# Mutating a nanobody against the ribonuclease VapC

The starting design is a 116-residue nanobody that sits across a mostly helical face of VapC, a bacterial ribonuclease.

Target sequence: MIILDTNVLSELLRPAPEPRVEQWLSAQDGLNVYLTSISEAELRYGLAIMGNGKRRAALVDAVDSILREDLAGRILPFDSAAAQSYAAISAARRSAGRPIAQADCQIASIAHTRGASVATRNTPDFEGCEIDLINPWTTA

Starting nanobody: QLQLVESGGGLVQAGGSLRLSCTASGSTRVMGWFRQGPGKEREFVAVIVRSGGRKYYVDSVKGRFTISRDNAKNTLYLQMNSLKSEDTAVYYCAALALVPDQPDYWGKGTRVTVSS

The predicted pose of the binder on its target:
């Protein structure tokens, strides 16, 4: 199970994504690739702050189709089990003098609860969270 | 540097048909057609996702226009039937950004003129 951080998702949704990241994704078993509701919220917020009108409406429908069809609804919630991991991870990072941003901690907590790896461009942001990390930009 | 090249525009009589093509220099997730009529702002026409399963059209072209793509050729199509004078415009191919901090990529456009 591999959870995509928001920066990997954003890269894959660019008009011309980095080829190395696309090649990495193509090598994965699609049934093992997941998002979180945290990343979905950030994507949908980004669409909501784009201008108004028929273009935005069409893009919302396109995003709904990509999430439902391409990911087959593999979007993991931040639930009560993840909240327990969140407290432990956030406290450990604070004690280490390396506080973790809320969204990153929520993603790490979902991954930790599920025994999943996190794919991210910013692996230092997730250090010390007791999760396996993958950086699709640096795989050679 | 994604490049988009449209073709297939021209002069056609009302009620006629045209097929527009757009070739992209690389793979894209979401492509669409936009148009800009004389003295008007650019408006959305149609969008298609890479899987080809989801298509979305502006109401004024529903039932008359069909968007499609051939992913092996990185080519987007717009089949335009039952053309009306109000369809006269420069038609632009686009590869659409789904994130707010990234630009869309645009072709140079192809002109469609519908005469009565």

Numbering runs sequentially along each chain, without an antibody scheme. Every structure here, and every gain, loss or neutral effect, is a computational estimate rather than a measurement.

The nanobody's CDR3 loop lays L96 against target L59, and L98 against target L13, L59 and V63. Beside this hydrophobic patch, binder R29 touches target L13, hydrogen-bonds to the backbone of target L12 and forms a salt bridge with target D70. Binder A97 and Y105 rest on target P15, while binder R54 and D104 pair with target E69 and R55, respectively. Each step mutates the working design, meaning the best one so far.

1. Next to the starting design, the V49F variant is predicted to bind worse. Binder V49 lies against target A62, and with phenylalanine the nanobody cannot be placed reliably. A position this close to a helix probably lacks room for an aromatic ring, and the valine stays.

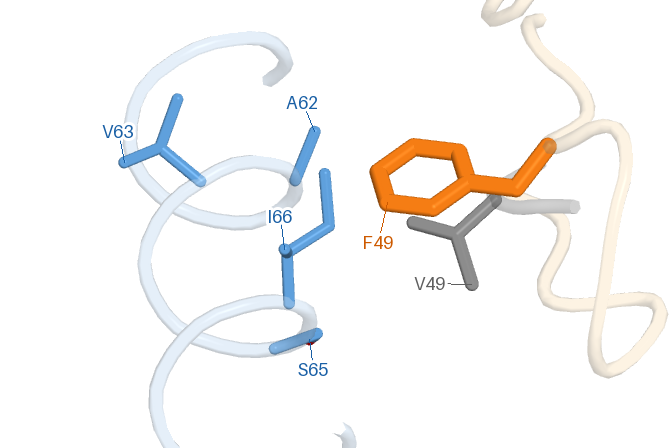
V49F near target A62, V63, S65 and I66, with the old side chain in gray, the new one in orange and target residues in blue. Only one of the repeated predictions is pictured each time, with dashes for its possible hydrogen bonds; the text follows the consensus of the predictions, so the two can differ.

2. Introduced into this binder, V30L/R50E is a predicted setback and is dropped. Binder V30 contacts target A62 and binder R50 grazes target E22, but the mutant has no dependable placement. Leucine may crowd the helix, or glutamate may repel E22; the pair cannot separate these explanations.

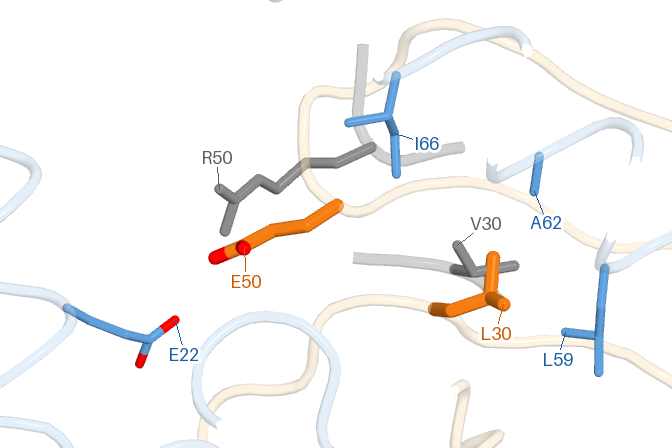
V30L/R50E with target E22, L59, A62 and I66.

3. Introducing T28P greatly raises the predicted affinity. Threonine and proline both only brush target P15, but neighboring binder R29 gains a salt bridge with target E22. Proline restricts the backbone, so it may hold the loop in a shape that presents the arginine well. T28P joins the working design.

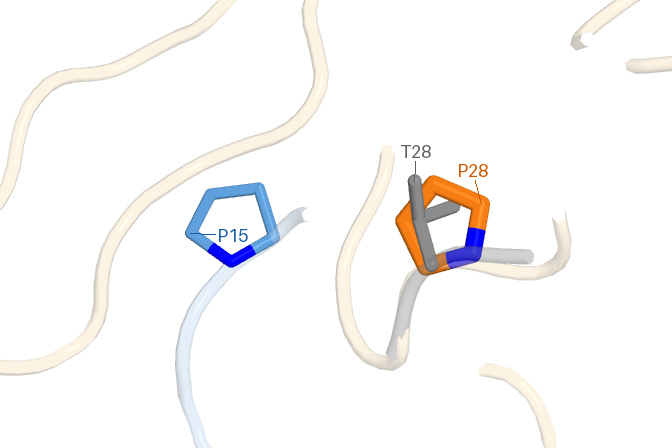
T28P beside target P15.

4. Modeling suggests that L96K, versus the working design, loosens binding sharply. The leucine sits on target L59, whereas the lysine variant yields no trustworthy complex. Burying a charge on that hydrophobic surface is likely costly, especially near the positive target R55. Leucine is kept.

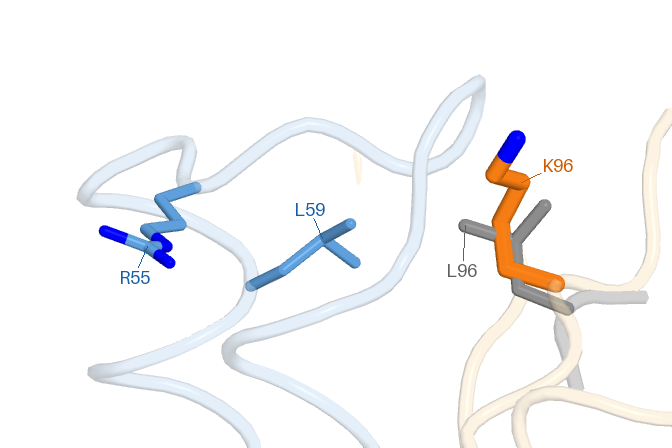
L96K with target R55 and L59.

5. Next to the working design, the L96E/L98M variant is expected to bind far worse and is discarded. Both leucines covering the target's L13, L59 and V63 patch are replaced, and no clear binding mode emerges. A charge at binder position 96 is again suspect, though the methionine may contribute.

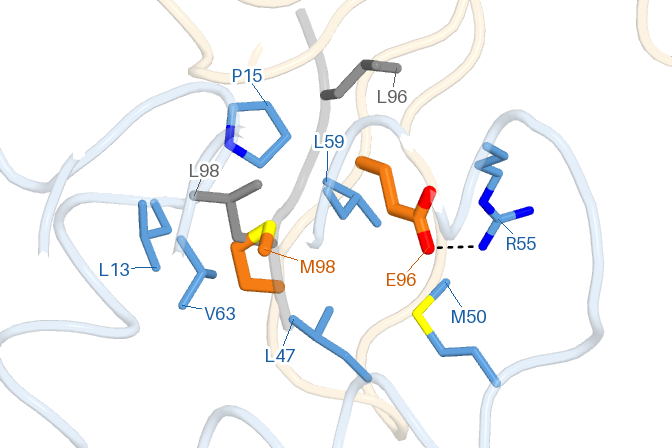
L96E/L98M with target L13, P15, L47, M50, R55, L59 and V63.

6. L98D/P103N is a large predicted setback, so neither mutation is kept. Binder L98 engages target L13, L59 and V63, while binder P103 only skims target R14 and P15. The mutant's placement is uncertain. Stripping water from an aspartate in a hydrophobic site is the likelier cost, but losing proline could also slacken the loop.

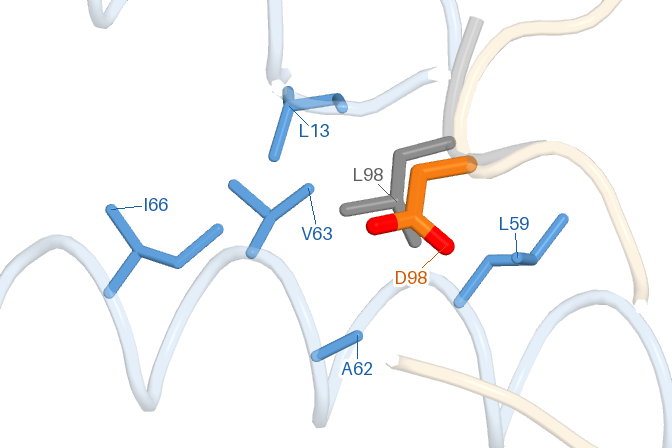
L98D with target L13, L59, A62, V63 and I66.

7. Introducing Q102H keeps the computed affinity about the same. In the working design, the glutamine hydrogen-bonds to the backbone of target S10 and leans on target R14. Histidine bonds to R14 instead and also touches target P15, while binder L98 gains a backbone hydrogen bond with target L13. The trade appears even, and the glutamine stays.

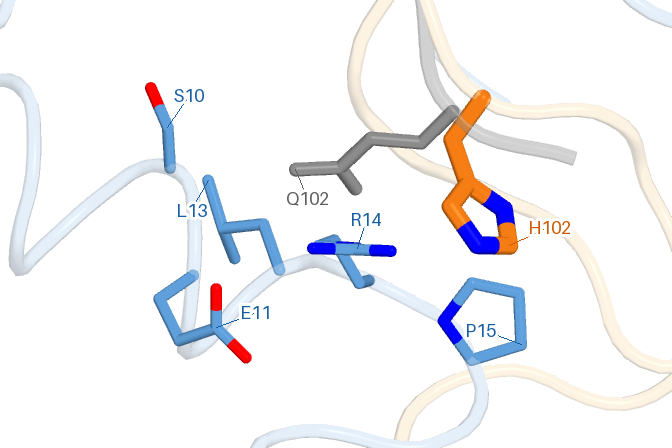
Q102H with target S10, E11, L13, R14 and P15.

8. Modeling suggests that R29G greatly loosens binding. The arginine ties together the target's L12 backbone, L13 and, in this design, E22; with glycine there is no convincing docked arrangement. Removing the side chain forfeits those interactions and probably makes the loop more mobile. Arginine is retained.

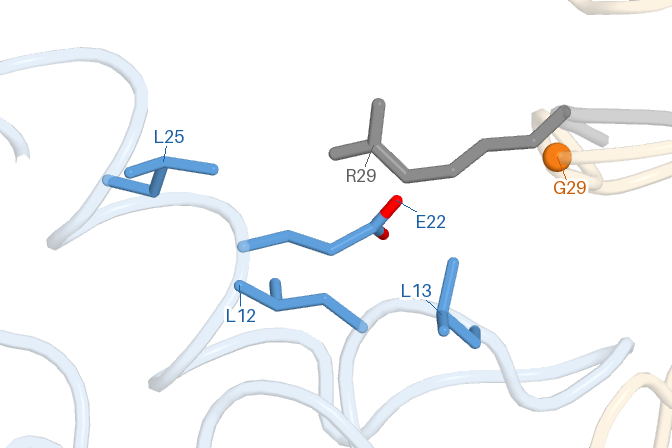
R29G with target L12, L13, E22 and L25.

9. Compared with the working design, the A95Y variant is predicted to bind worse and is set aside. Alanine hardly reaches target P15, whereas tyrosine lies against it and hydrogen-bonds to the backbone of target L13. Binder V49 also picks up target I66, but binder A97 loses P15. The ring may displace a useful neighbor, although the contacts alone do not explain the decline.

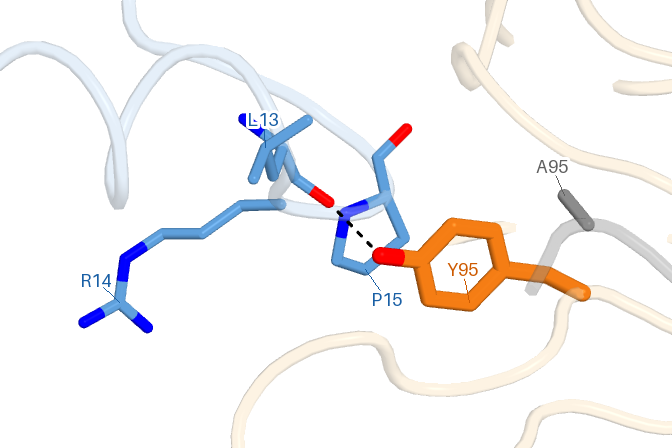
A95Y with target L13, R14 and P15.

10. Introduced together, Y56R/V99L is a neutral change for predicted binding. Arginine replaces the tyrosine's contact on target D61 with a salt bridge and lies along target A57 and A58. Leucine keeps the valine's contact with target S10 and adds target L43. The cost of desolvating and ordering the new side chains may offset these additions, and the pair is not carried forward.

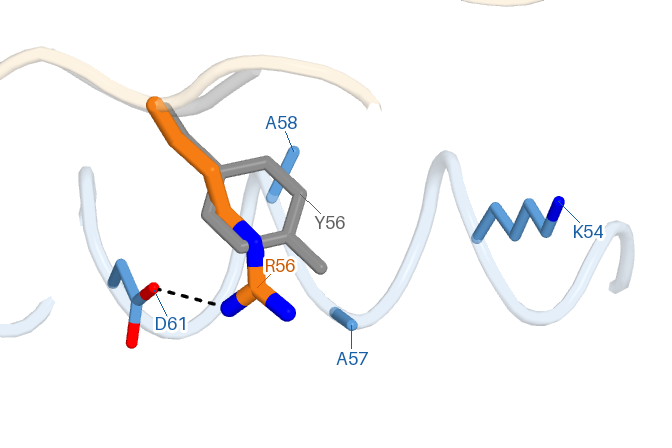
Y56R with target K54, A57, A58 and D61.

11. Introducing V49T/K55P raises the predicted affinity. Threonine, close to valine in size, keeps target A62 and also reaches target I66, while binder R54 loses its contact with target S65. Binder position 55 has no lasting target contact before or after, so any effect of proline is presumably on backbone shape. Neither mutation can be credited alone, and both enter the working design.

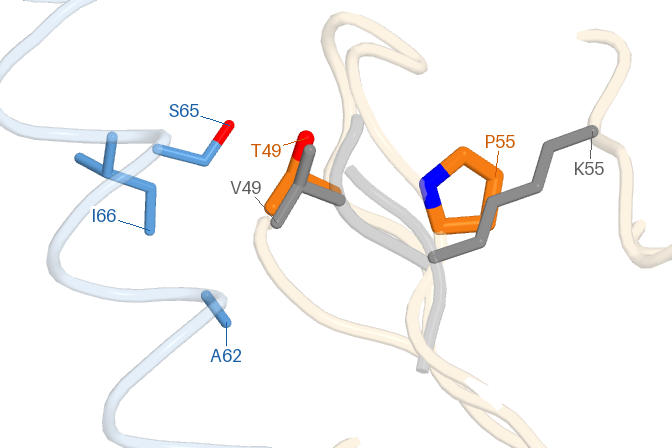
V49T/K55P with target A62, S65 and I66.

12. The modeled complex suggests that V99Q/Q102H tightens binding. Binder position 99 goes from resting on target S10 to only glancing contacts. At position 102, where glutamine now merely touches target R14, histidine contacts and hydrogen-bonds to both S10 and R14. Binder F44 also gains target K54. Q102H alone is neutral in step 7, so V99Q may free S10 for the histidine, though the background has changed too. Both mutations are kept.

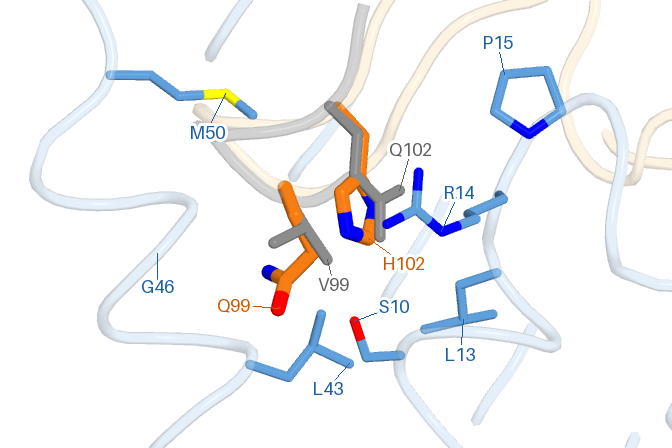
V99Q/Q102H with target S10, L13, R14, P15, L43, G46 and M50.

13. Next to the working design, the R29F variant is expected to bind worse. Phenylalanine nestles against target L12, L13 and I66, but gives up the arginine's hydrogen bond to the L12 backbone and its salt bridge, here with target D70. Binder R50 also loses its bridge to target E22, and binder L98 its contact with target L59. Hydrophobic bulk apparently cannot replace the polar anchoring, so arginine stays.

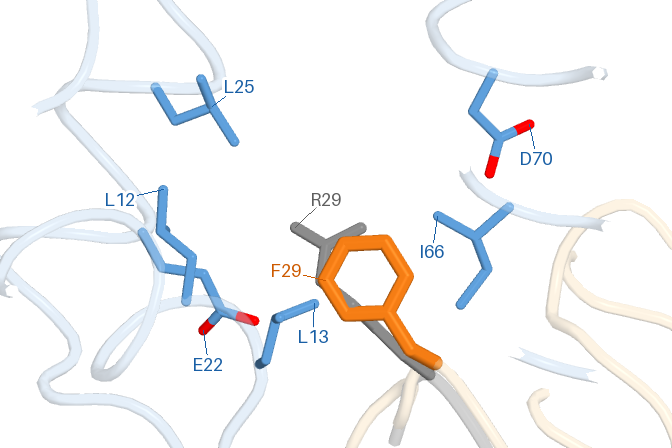
R29F with target L12, L13, E22, L25, I66 and D70.

14. P28T/R29H is a predicted setback and is not adopted. Threonine keeps the proline's contact with target P15 and adds a hydrogen bond to its backbone. Histidine touches target I66 but loses the arginine's hold on target L12, L13 and D70, and the hydrogen bond to target S10 passes from binder H102 to Q99. Earlier steps favor both the proline and the arginine, so either loss could be responsible.

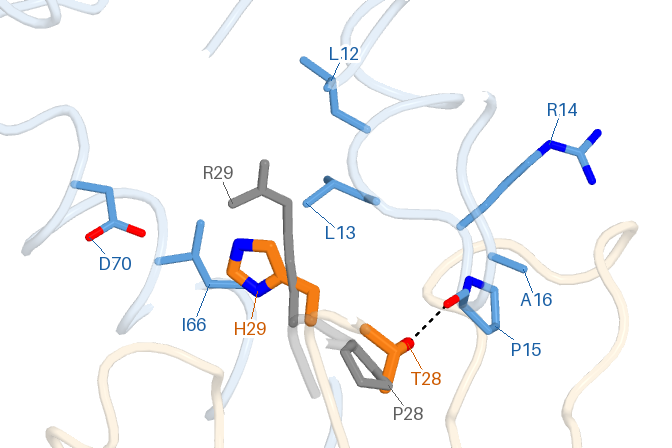
P28T/R29H with target L12, L13, R14, P15, A16, I66 and D70.

15. Introducing L96V/Q99P sharply lowers the computed affinity, and the working design stands. Valine still meets target L59, and proline, like glutamine, makes only faint contact. However, binder P100 loses target I49, and binder H102 no longer sits snugly on target S10. A proline directly before P100 may distort CDR3, or the shorter valine may fill its site poorly.

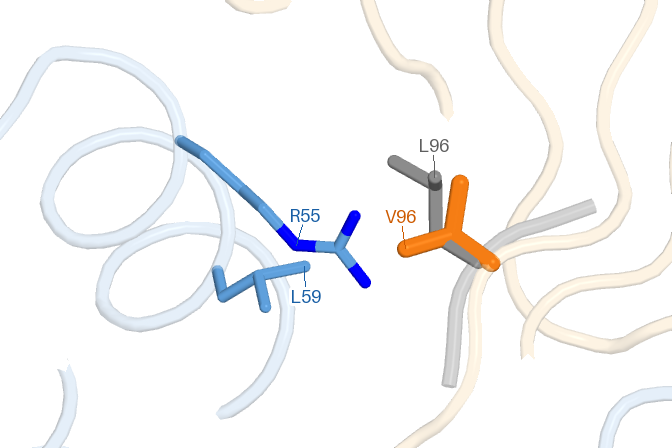
L96V with target R55 and L59.

The best design overall comes from step 12 and carries T28P/V49T/K55P/V99Q/Q102H. It is predicted to bind far better than the start, and its interface is modeled with confidence.

Final nanobody: QLQLVESGGGLVQAGGSLRLSCTASGSPRVMGWFRQGPGKEREFVAVITRSGGRPYYVDSVKGRFTISRDNAKNTLYLQMNSLKSEDTAVYYCAALALQPDHPDYWGKGTRVTVSS

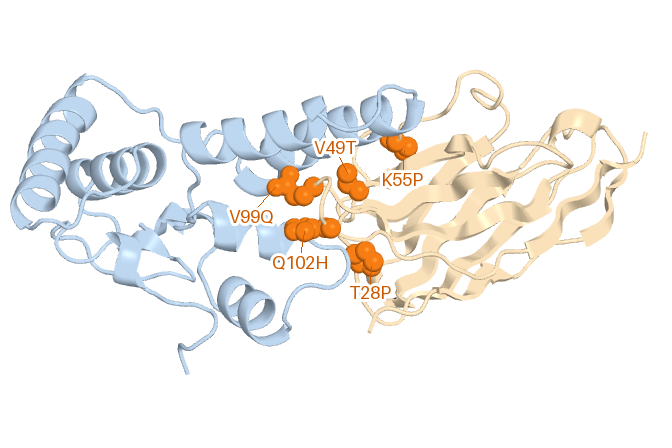
The final complex, with the target in pale blue, the binder in pale orange and the side chains that differ from the start as orange spheres.

Against this face of VapC, the predictions favor a hydrophobic center with polar anchors around it. Binder leucines 96 and 98 cover the patch formed by target L13, L59 and V63. Binder position 29 does best with arginine, which reaches both the target's L12 backbone and an acidic side chain, and benefits from proline at 28. A small, branched residue suits binder position 49, with threonine favored in the company of P55. Histidine at binder 102, alongside Q99, engages target S10 and R14. In the final model, binder R50, R54 and D104 add salt bridges to target E22, D61 and R55, respectively.

The predictions disfavor variants with a charge at binder position 96 or 98, an aromatic ring at 49 or 95, or a replacement for R29, as well as the pairs V30L/R50E and L96V/Q99P. Extra contacts alone are a poor guide: the predicted gains come from mutations that leave the central leucines and the arginine anchor in place and adjust the residues around them.